User: The target is a DUF523 domain-containing protein from a Tissierellia bacterium, possibly just one domain of it.
Target sequence: MKLLISACLLGTPCRYNAEALKKINLYDFELYPLCPEILGGFPTPRPPSERQDKKVVNIRGEDVSEGFYLGAHAALDFMRKENIQMALLKENSPSCGVRSIYDGSFTGRKIKGRGIFTELLLENGYRVYSENQIEILKEELDEKKKKENQSGP
Starting 68-residue minibinder: QMSLDEFYRYMRRLTPYFVESIRRRLAAAAKSGDPEAEERVLREAAESFRSFQQMVLDAFLRRMRRNQ

The predicted pose of the binder on its target:
């Protein structure tokens, strides 16, 4: 089972929630680590960015939307060509947030919403989970293993 | 242990996407007529390329743990 995963959930220097990921054996997936923002040409580290409706603005007040959309579309096209149907993405990210994002005020306030890449994936029929939904992802993995054992070969 | 061929295949698959994003940002900066904009995109591209290499290297190291 192929799984695209936000690189920051696996990598340093990005923080990742190791505790959430311990609940699932990621080695049961064919992992595709990716960061849409890096594919959009943004460095690490970079100024913090927050989504403001259809735009993305960084803490310096710069509009960085073009790179975010370029990276998101590049990542989607990669998923299409590689037949990847599922993603595990970092919650609260302006690219990858699944149920919540920062509200664009740079005050730490979170709202219900989706990152640019998450929204694009959902609009195109892909399955998207965050590190806060690991149990749901584990259930899908367990169901697939169960069907493979029943069906053989 | 993951093979070097597998690592290089992943690198080759992602590189065109990264390059195209940089190309488009450079083209936009050139149209602006602001030489500072082009310089910034080039500087950011160099830094982001390092980040891209690190992302792929981390994927390689994690795939080493998949060999059970």

What is the site like?

Advisor: Two binder helices lie across a largely hydrophobic target surface that includes Tyr32, Pro33, Leu34, Ile38, Leu39 and Phe78. The target's backbone offers hydrogen bonds from Leu39 to Thr44, while its Asp77, Lys81 and Glu82 form a charged border. All structures and binding effects here are predictions, and none is measured.

User: Is the binder's Arg13 to Leu tolerated without loss of predicted affinity?

Advisor: Yes, predicted affinity is about unchanged, so the starting design remains the current lead. On the first helix, Arg13 forms a salt bridge with the target's Glu82, whereas Leu rests against Phe78 and Glu82. The binder's Arg9 takes over the bridge, which may compensate.

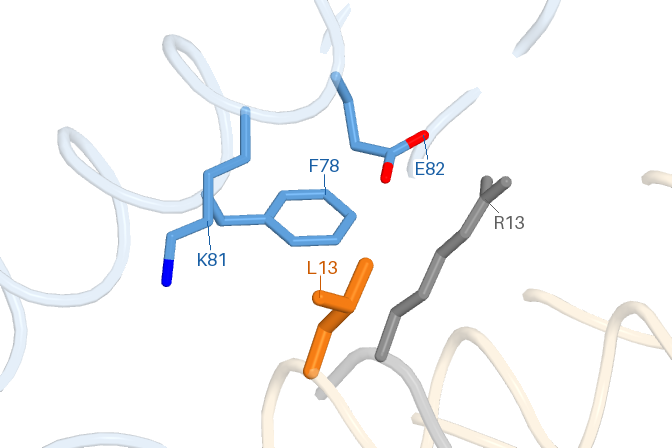
Arg13 to Leu near Phe78, Lys81 and Glu82, with the old side chain gray, the new one orange and target residues blue. In every panel, a dashed line is a polar contact in that particular model; a bond that most other predictions lack is treated as absent in the text.

User: Is Ser21 to Glu favourable for binding?

Advisor: It is predicted to be neutral and is not kept. Ser21, on the first helix, hydrogen-bonds to the backbone of the target's Leu39 and touches Gly40. Glu gives up that bond but lies along Gly40 and Gly41, perhaps an even trade.

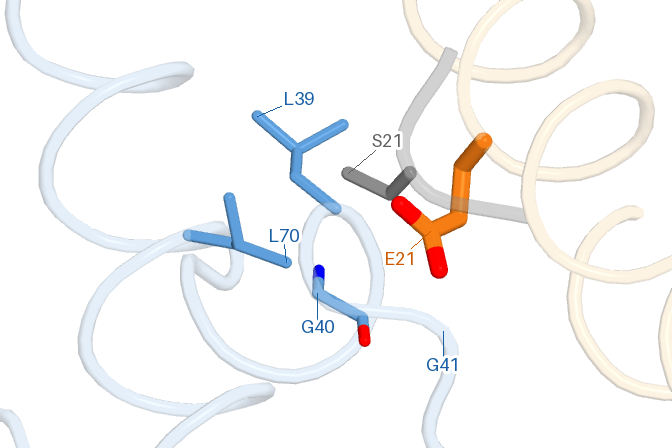
Ser21 to Glu beside the target's Leu39, Gly40 and Gly41.

User: Does Arg13 to Glu improve on the current lead?

Advisor: No, the two are roughly equal in the predictions. Reversing the charge swaps the salt bridge with the target's Glu82 for one with Lys81, and adds contact with Phe78. This border offers a partner for either charge.

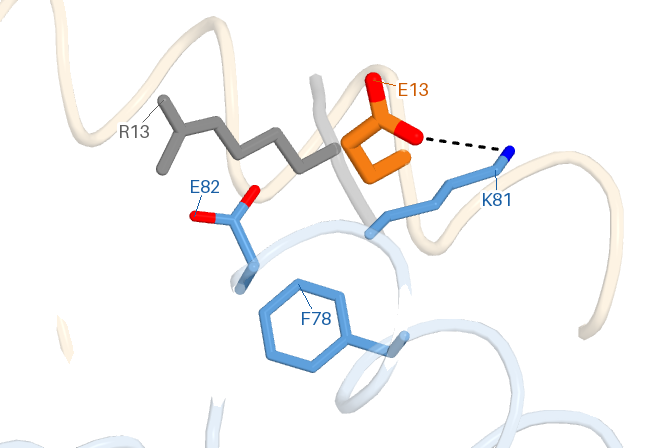
Arg13 to Glu with the target's Phe78, Lys81 and Glu82.

User: Is Arg62 to Tyr tolerated?

Advisor: Yes, with similar computed affinity, so the lead stands. Arg62, on the second helix, touches the target's Leu10 and hydrogen-bonds to its backbone. Tyr loses the bond but contacts both Leu10 and Leu31, suggesting that the bond is dispensable.

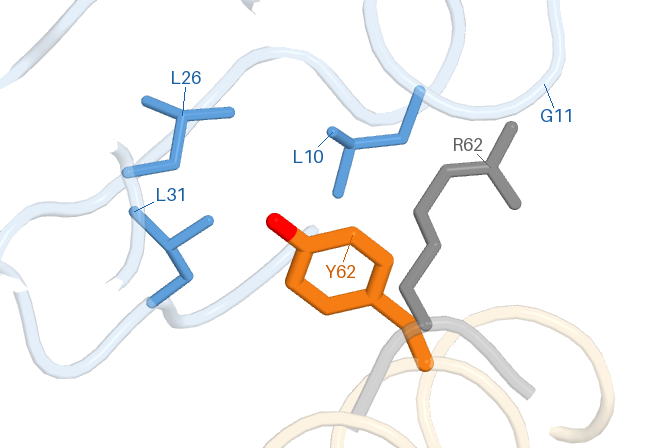
Arg62 to Tyr near the target's Leu10 and Leu31.

User: Is Tyr17 to Leu a favourable mutation?

Advisor: Yes, it is predicted to be favourable and gives a new lead. Tyr17, on the first helix, meets the target's Ala74, Asp77 and Phe78 and hydrogen-bonds to Asp77. Leu keeps only the Ala74 and Asp77 contacts, while the binder's Arg13 settles against Phe78 and Lys81. A smaller side chain may let this stretch of helix fit better.

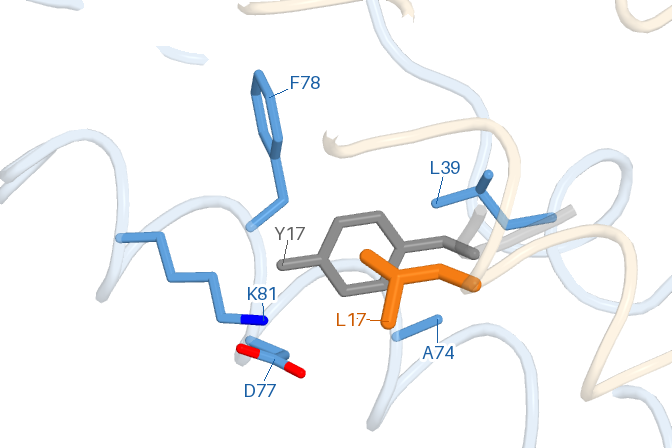
Tyr17 to Leu facing the target's Ala74, Asp77 and Phe78.

User: With Leu17 in place, is Arg13 to Leu an improvement?

Advisor: No, it is modelled as roughly equal and is not kept. Leu retains Arg's contacts with the target's Phe78 and Lys81 and still touches Glu82. It loses the salt bridge to Glu82 and a hydrogen bond to the Lys81 backbone, so those polar links apparently add little.

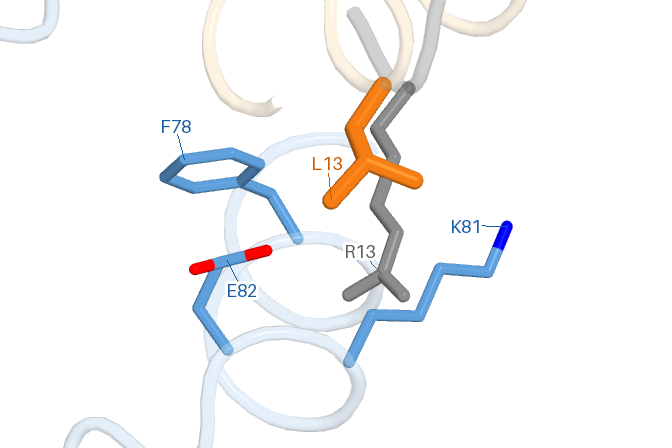
Arg13 to Leu against the target's Phe78, Lys81 and Glu82.

User: Are Arg13 to Glu, Leu17 to Tyr, Arg25 to Gln and Arg50 to Ser tolerated together?

Advisor: No, predicted affinity falls sharply, and the set is discarded. Glu13 holds only a salt bridge with the target's Lys81, losing Phe78. Tyr17 touches Ala74 and Asp77 without its earlier hydrogen bond. Gln25, on the first helix, preserves the bonds to the Gly40 and Gly41 backbone but loses Arg's contacts with Phe42 and Gly67. Binder position 50 has no lasting contact either way. Undoing Leu17 plausibly contributes, but this round cannot apportion the loss.

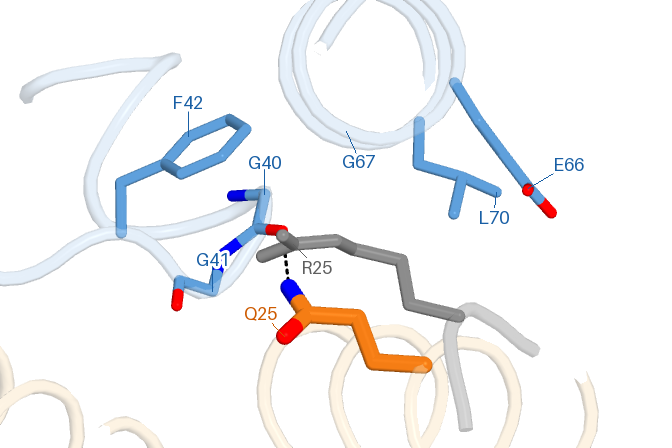
Arg25 to Gln near the target's Gly40, Gly41, Phe42 and Gly67.

User: Is Arg63 to Met favourable?

Advisor: Yes, the predictions favour it, and it joins the lead. Arg63, late in the second helix, forms a salt bridge with the target's Glu30 and a hydrogen bond to the Leu31 backbone. Met makes no stable contact, so local packing does not explain the gain. However, the binder's Gln1, Met2 and Glu6 now reach the target's Tyr27, Tyr32 and Glu30, respectively. Removing Arg may make room for them.

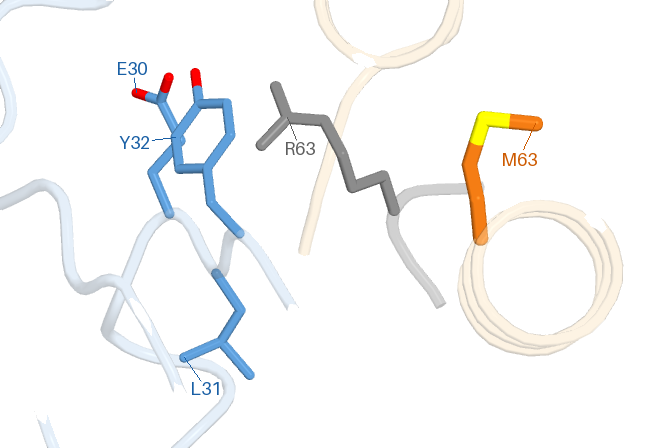
Arg63 to Met near the target's Glu30, Leu31 and Tyr32.

User: Do Tyr10 to Phe, Leu14 to Trp, Ala45 to Tyr and Met55 to Phe together improve on the current lead?

Advisor: No, they are a large predicted step backward and are dropped. The variant has no reliable bound structure, so its contacts are unknown. In the lead's first helix, Tyr10 lies against the target's Tyr32, Pro33 and Phe78 and hydrogen-bonds to the Pro33 backbone, while Leu14 meets Leu39 and Phe78. In the second, Ala45 grazes the target's Gly41, and Met55 contacts Ala7, Leu34 and Cys35. Bulky rings may crowd the interface, and Phe10 lacks Tyr's hydroxyl, but no single cause is isolated.

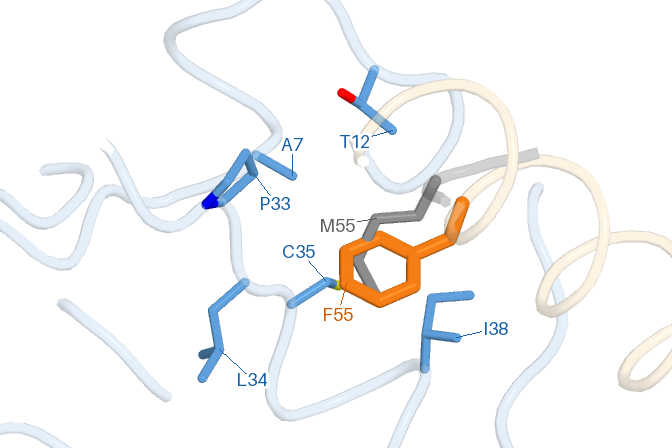
Met55 to Phe with the target's Ala7, Leu34 and Cys35.

User: Are Arg13 to Leu, Ser32 to Ala, Ser51 to Thr and Met55 to Ile tolerated together?

Advisor: Yes, predicted affinity even improves, and all four enter the lead. Leu13 keeps the target's Phe78 and Lys81 while giving up Arg's polar links, and binder position 32 stays off the interface. On the second helix, Ser51 touches the target's Ile38 and hydrogen-bonds to the Thr44 backbone. Thr also bonds to Thr44 and spreads across Cys14, Ile38 and Thr44. Ile55 keeps the target's Ala7 and exchanges Leu34 and Cys35 for Thr12, Pro33 and Ile38. These branched side chains may fill the surface more snugly, though neither is tested alone.

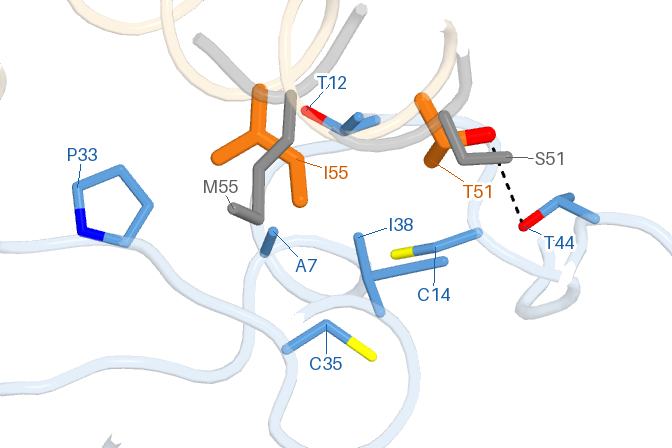
Met55 to Ile and Ser51 to Thr among the target's Ala7, Thr12, Cys14, Pro33, Ile38 and Thr44.

User: Is Glu6 to Arg favourable?

Advisor: It is computed to be neutral, so Glu stays. Early in the first helix, Glu6 sits near the like-charged Glu30 of the target. Arg forms a salt bridge there, touches Tyr32 and hydrogen-bonds to the Leu31 backbone. Losses elsewhere may cancel this: the binder's Met2 leaves Tyr32, and its Ser48 loses bonds to the target's Ile38 and Phe42 backbone.

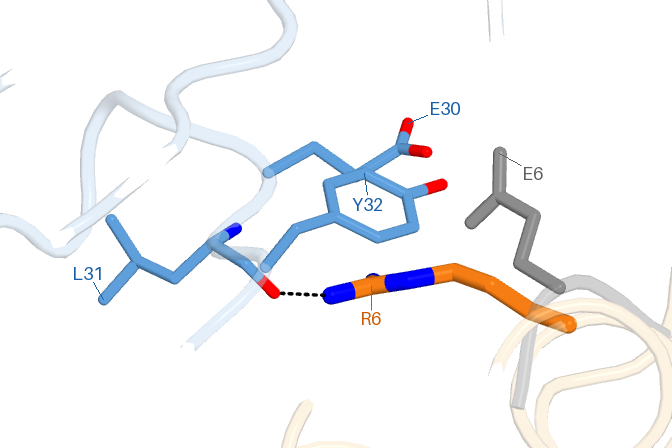
Glu6 to Arg beside the target's Glu30, Leu31 and Tyr32.

User: Is Phe18 to His an improvement on the current lead?

Advisor: No, it is predicted to be roughly equal and is not adopted. Phe18, on the first helix, rests on the target's Ile38 and Leu39. His keeps the Leu39 contact and hydrogen-bonds to the Ile38 backbone, which may offset its less hydrophobic ring.

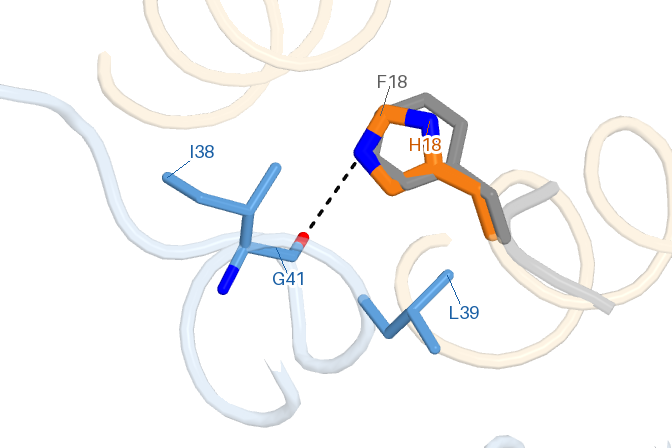
Phe18 to His against the target's Ile38 and Leu39.

User: Is the combination of Arg9 to Asn, Leu17 to Ile, Phe18 to Tyr and Arg62 to Asn tolerated?

Advisor: Yes, modelled affinity is about the same, and the lead is unchanged. Asn9 loses the salt bridge with the target's Glu82 but avoids Arg's closeness to the positive Lys2. Ile17 adds Ala74 to Leu's present contacts with Asp77 and Phe78. Tyr18 keeps Leu39 but loses Ile38, and Asn62 trades Leu10 for a hydrogen bond to Lys23. Gains and losses could be masking one another.

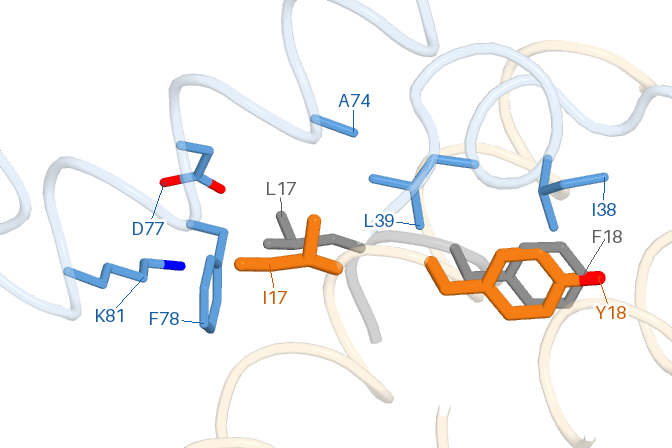
Leu17 to Ile and Phe18 to Tyr with the target's Ile38, Leu39, Ala74, Asp77 and Phe78.

User: Is Gln1 to Gly favourable?

Advisor: It is neither favourable nor harmful in the predictions, so Gln stays. At the binder's tip, Gln1 only brushes the target around Leu26 to Leu31. Gly makes a backbone-to-backbone hydrogen bond with Phe29, but a flexible terminus may gain little from it.

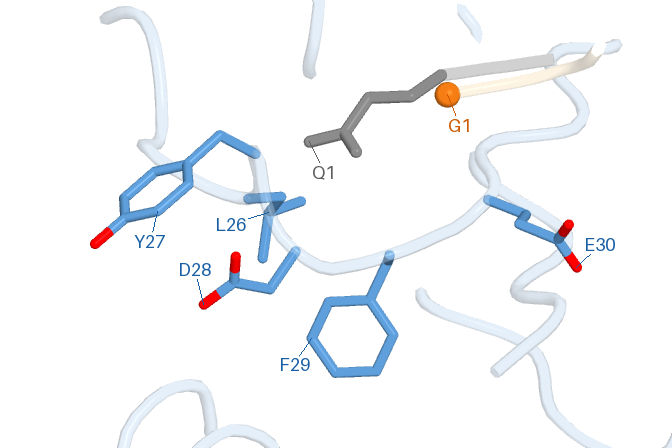
Gln1 to Gly near the target's Leu26, Tyr27, Phe29 and Glu30.

User: Do Leu13 to Phe, Phe18 to His, Ile22 to Val and Thr51 to Val together improve on the current lead?

Advisor: No, they are a predicted step backward and are not kept. Phe13 adds the target's Glu82 to Phe78 and Lys81, and His18 again bonds to the Ile38 backbone. Val22, on the first helix, only skims the target's Gly41, which Ile contacts fully. Val51 keeps Cys14 and Ile38 but loses Thr44 and, lacking a hydroxyl, the hydrogen bond. His18 is neutral alone, so suspicion falls on the others or the combination.

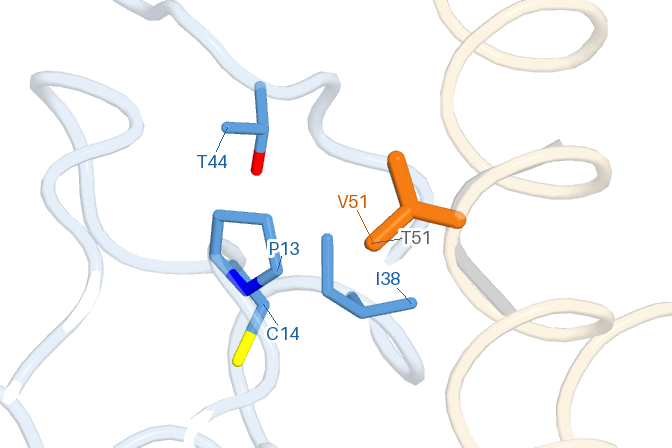
Thr51 to Val beside the target's Cys14, Ile38 and Thr44.

User: Is Arg66 to Glu tolerated?

Advisor: Yes, with predicted affinity essentially unchanged, so the lead stands. At the end of the second helix, Arg66 lies against the target's Tyr27 and hydrogen-bonds to it. Glu makes no persistent contact, suggesting that this peripheral interaction matters little.

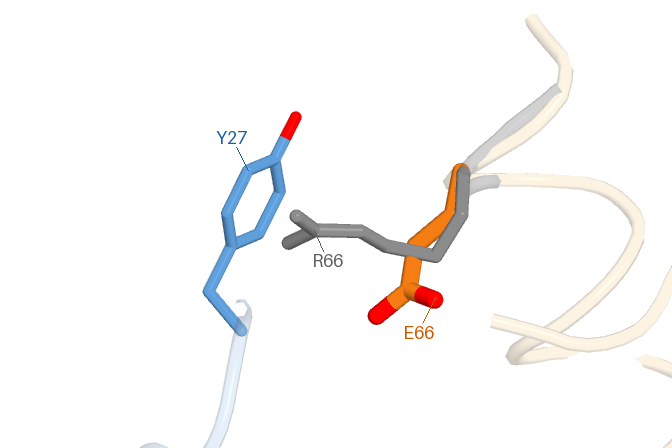
Arg66 to Glu near the target's Tyr27.

User: Is Met2 to Trp favourable?

Advisor: It is predicted to be neutral, and Met stays. In the binder's opening loop, Met2 touches the target's Tyr32. Trp covers Glu30 and Leu31 as well, but the binder's Ala59 loses contact with Pro33, which may offset the extra coverage.

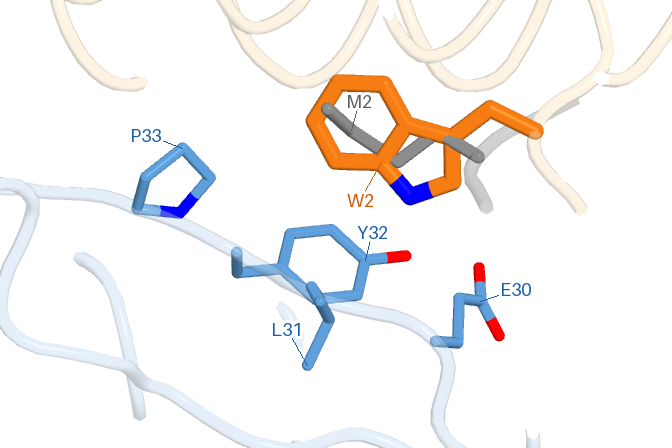
Met2 to Trp with the target's Glu30, Leu31, Tyr32 and Pro33.

User: Which design is best overall?

Advisor: It is the current lead, which carries Arg13 to Leu, Tyr17 to Leu, Ser32 to Ala, Ser51 to Thr, Met55 to Ile and Arg63 to Met. It is predicted to bind far better than the start, with a confidently modelled interface.
Its sequence: QMSLDEFYRYMRLLTPLFVESIRRRLAAAAKAGDPEAEERVLREAAESFRTFQQIVLDAFLRMMRRNQ

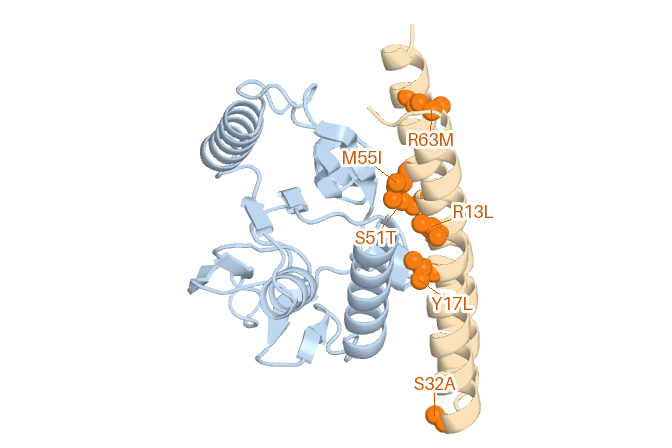
The final complex, with the target pale blue, the binder pale orange and side chains that differ from the start as orange spheres.

User: What does this target want from a binder?

Advisor: The predictions favour moderately sized hydrophobic side chains, supported by hydrogen bonds to the target's backbone. On the first helix, Tyr10, Leu13, Leu14 and Leu17 surround the target's Phe78, and Phe18 covers Ile38 and Leu39. Leu is preferred to Tyr at 17, while 13 accepts Leu, Arg or Glu, and 18 accepts Phe or His. The binder's Tyr10 and Arg25 supply bonds to the backbone of the target's Pro33, Gly40 and Gly41.

On the second helix, the favoured design has a small hydroxyl-bearing Thr51 at the target's Thr44 and a branched Ile55 between Ala7, Thr12, Pro33 and Ile38, though the evidence comes from grouped mutations. At 63, uncharged Met is preferred to Arg.

New contacts from binder positions 1, 2 and 6 bring no clear predicted gain, and 21, 62 and 66 tolerate the changes tried. The predictions warn against adding several bulky rings at once across 14, 45 and 55. With less certainty, they also discourage removing the hydroxyls at 10 and 51 or shortening Ile22 and Arg25.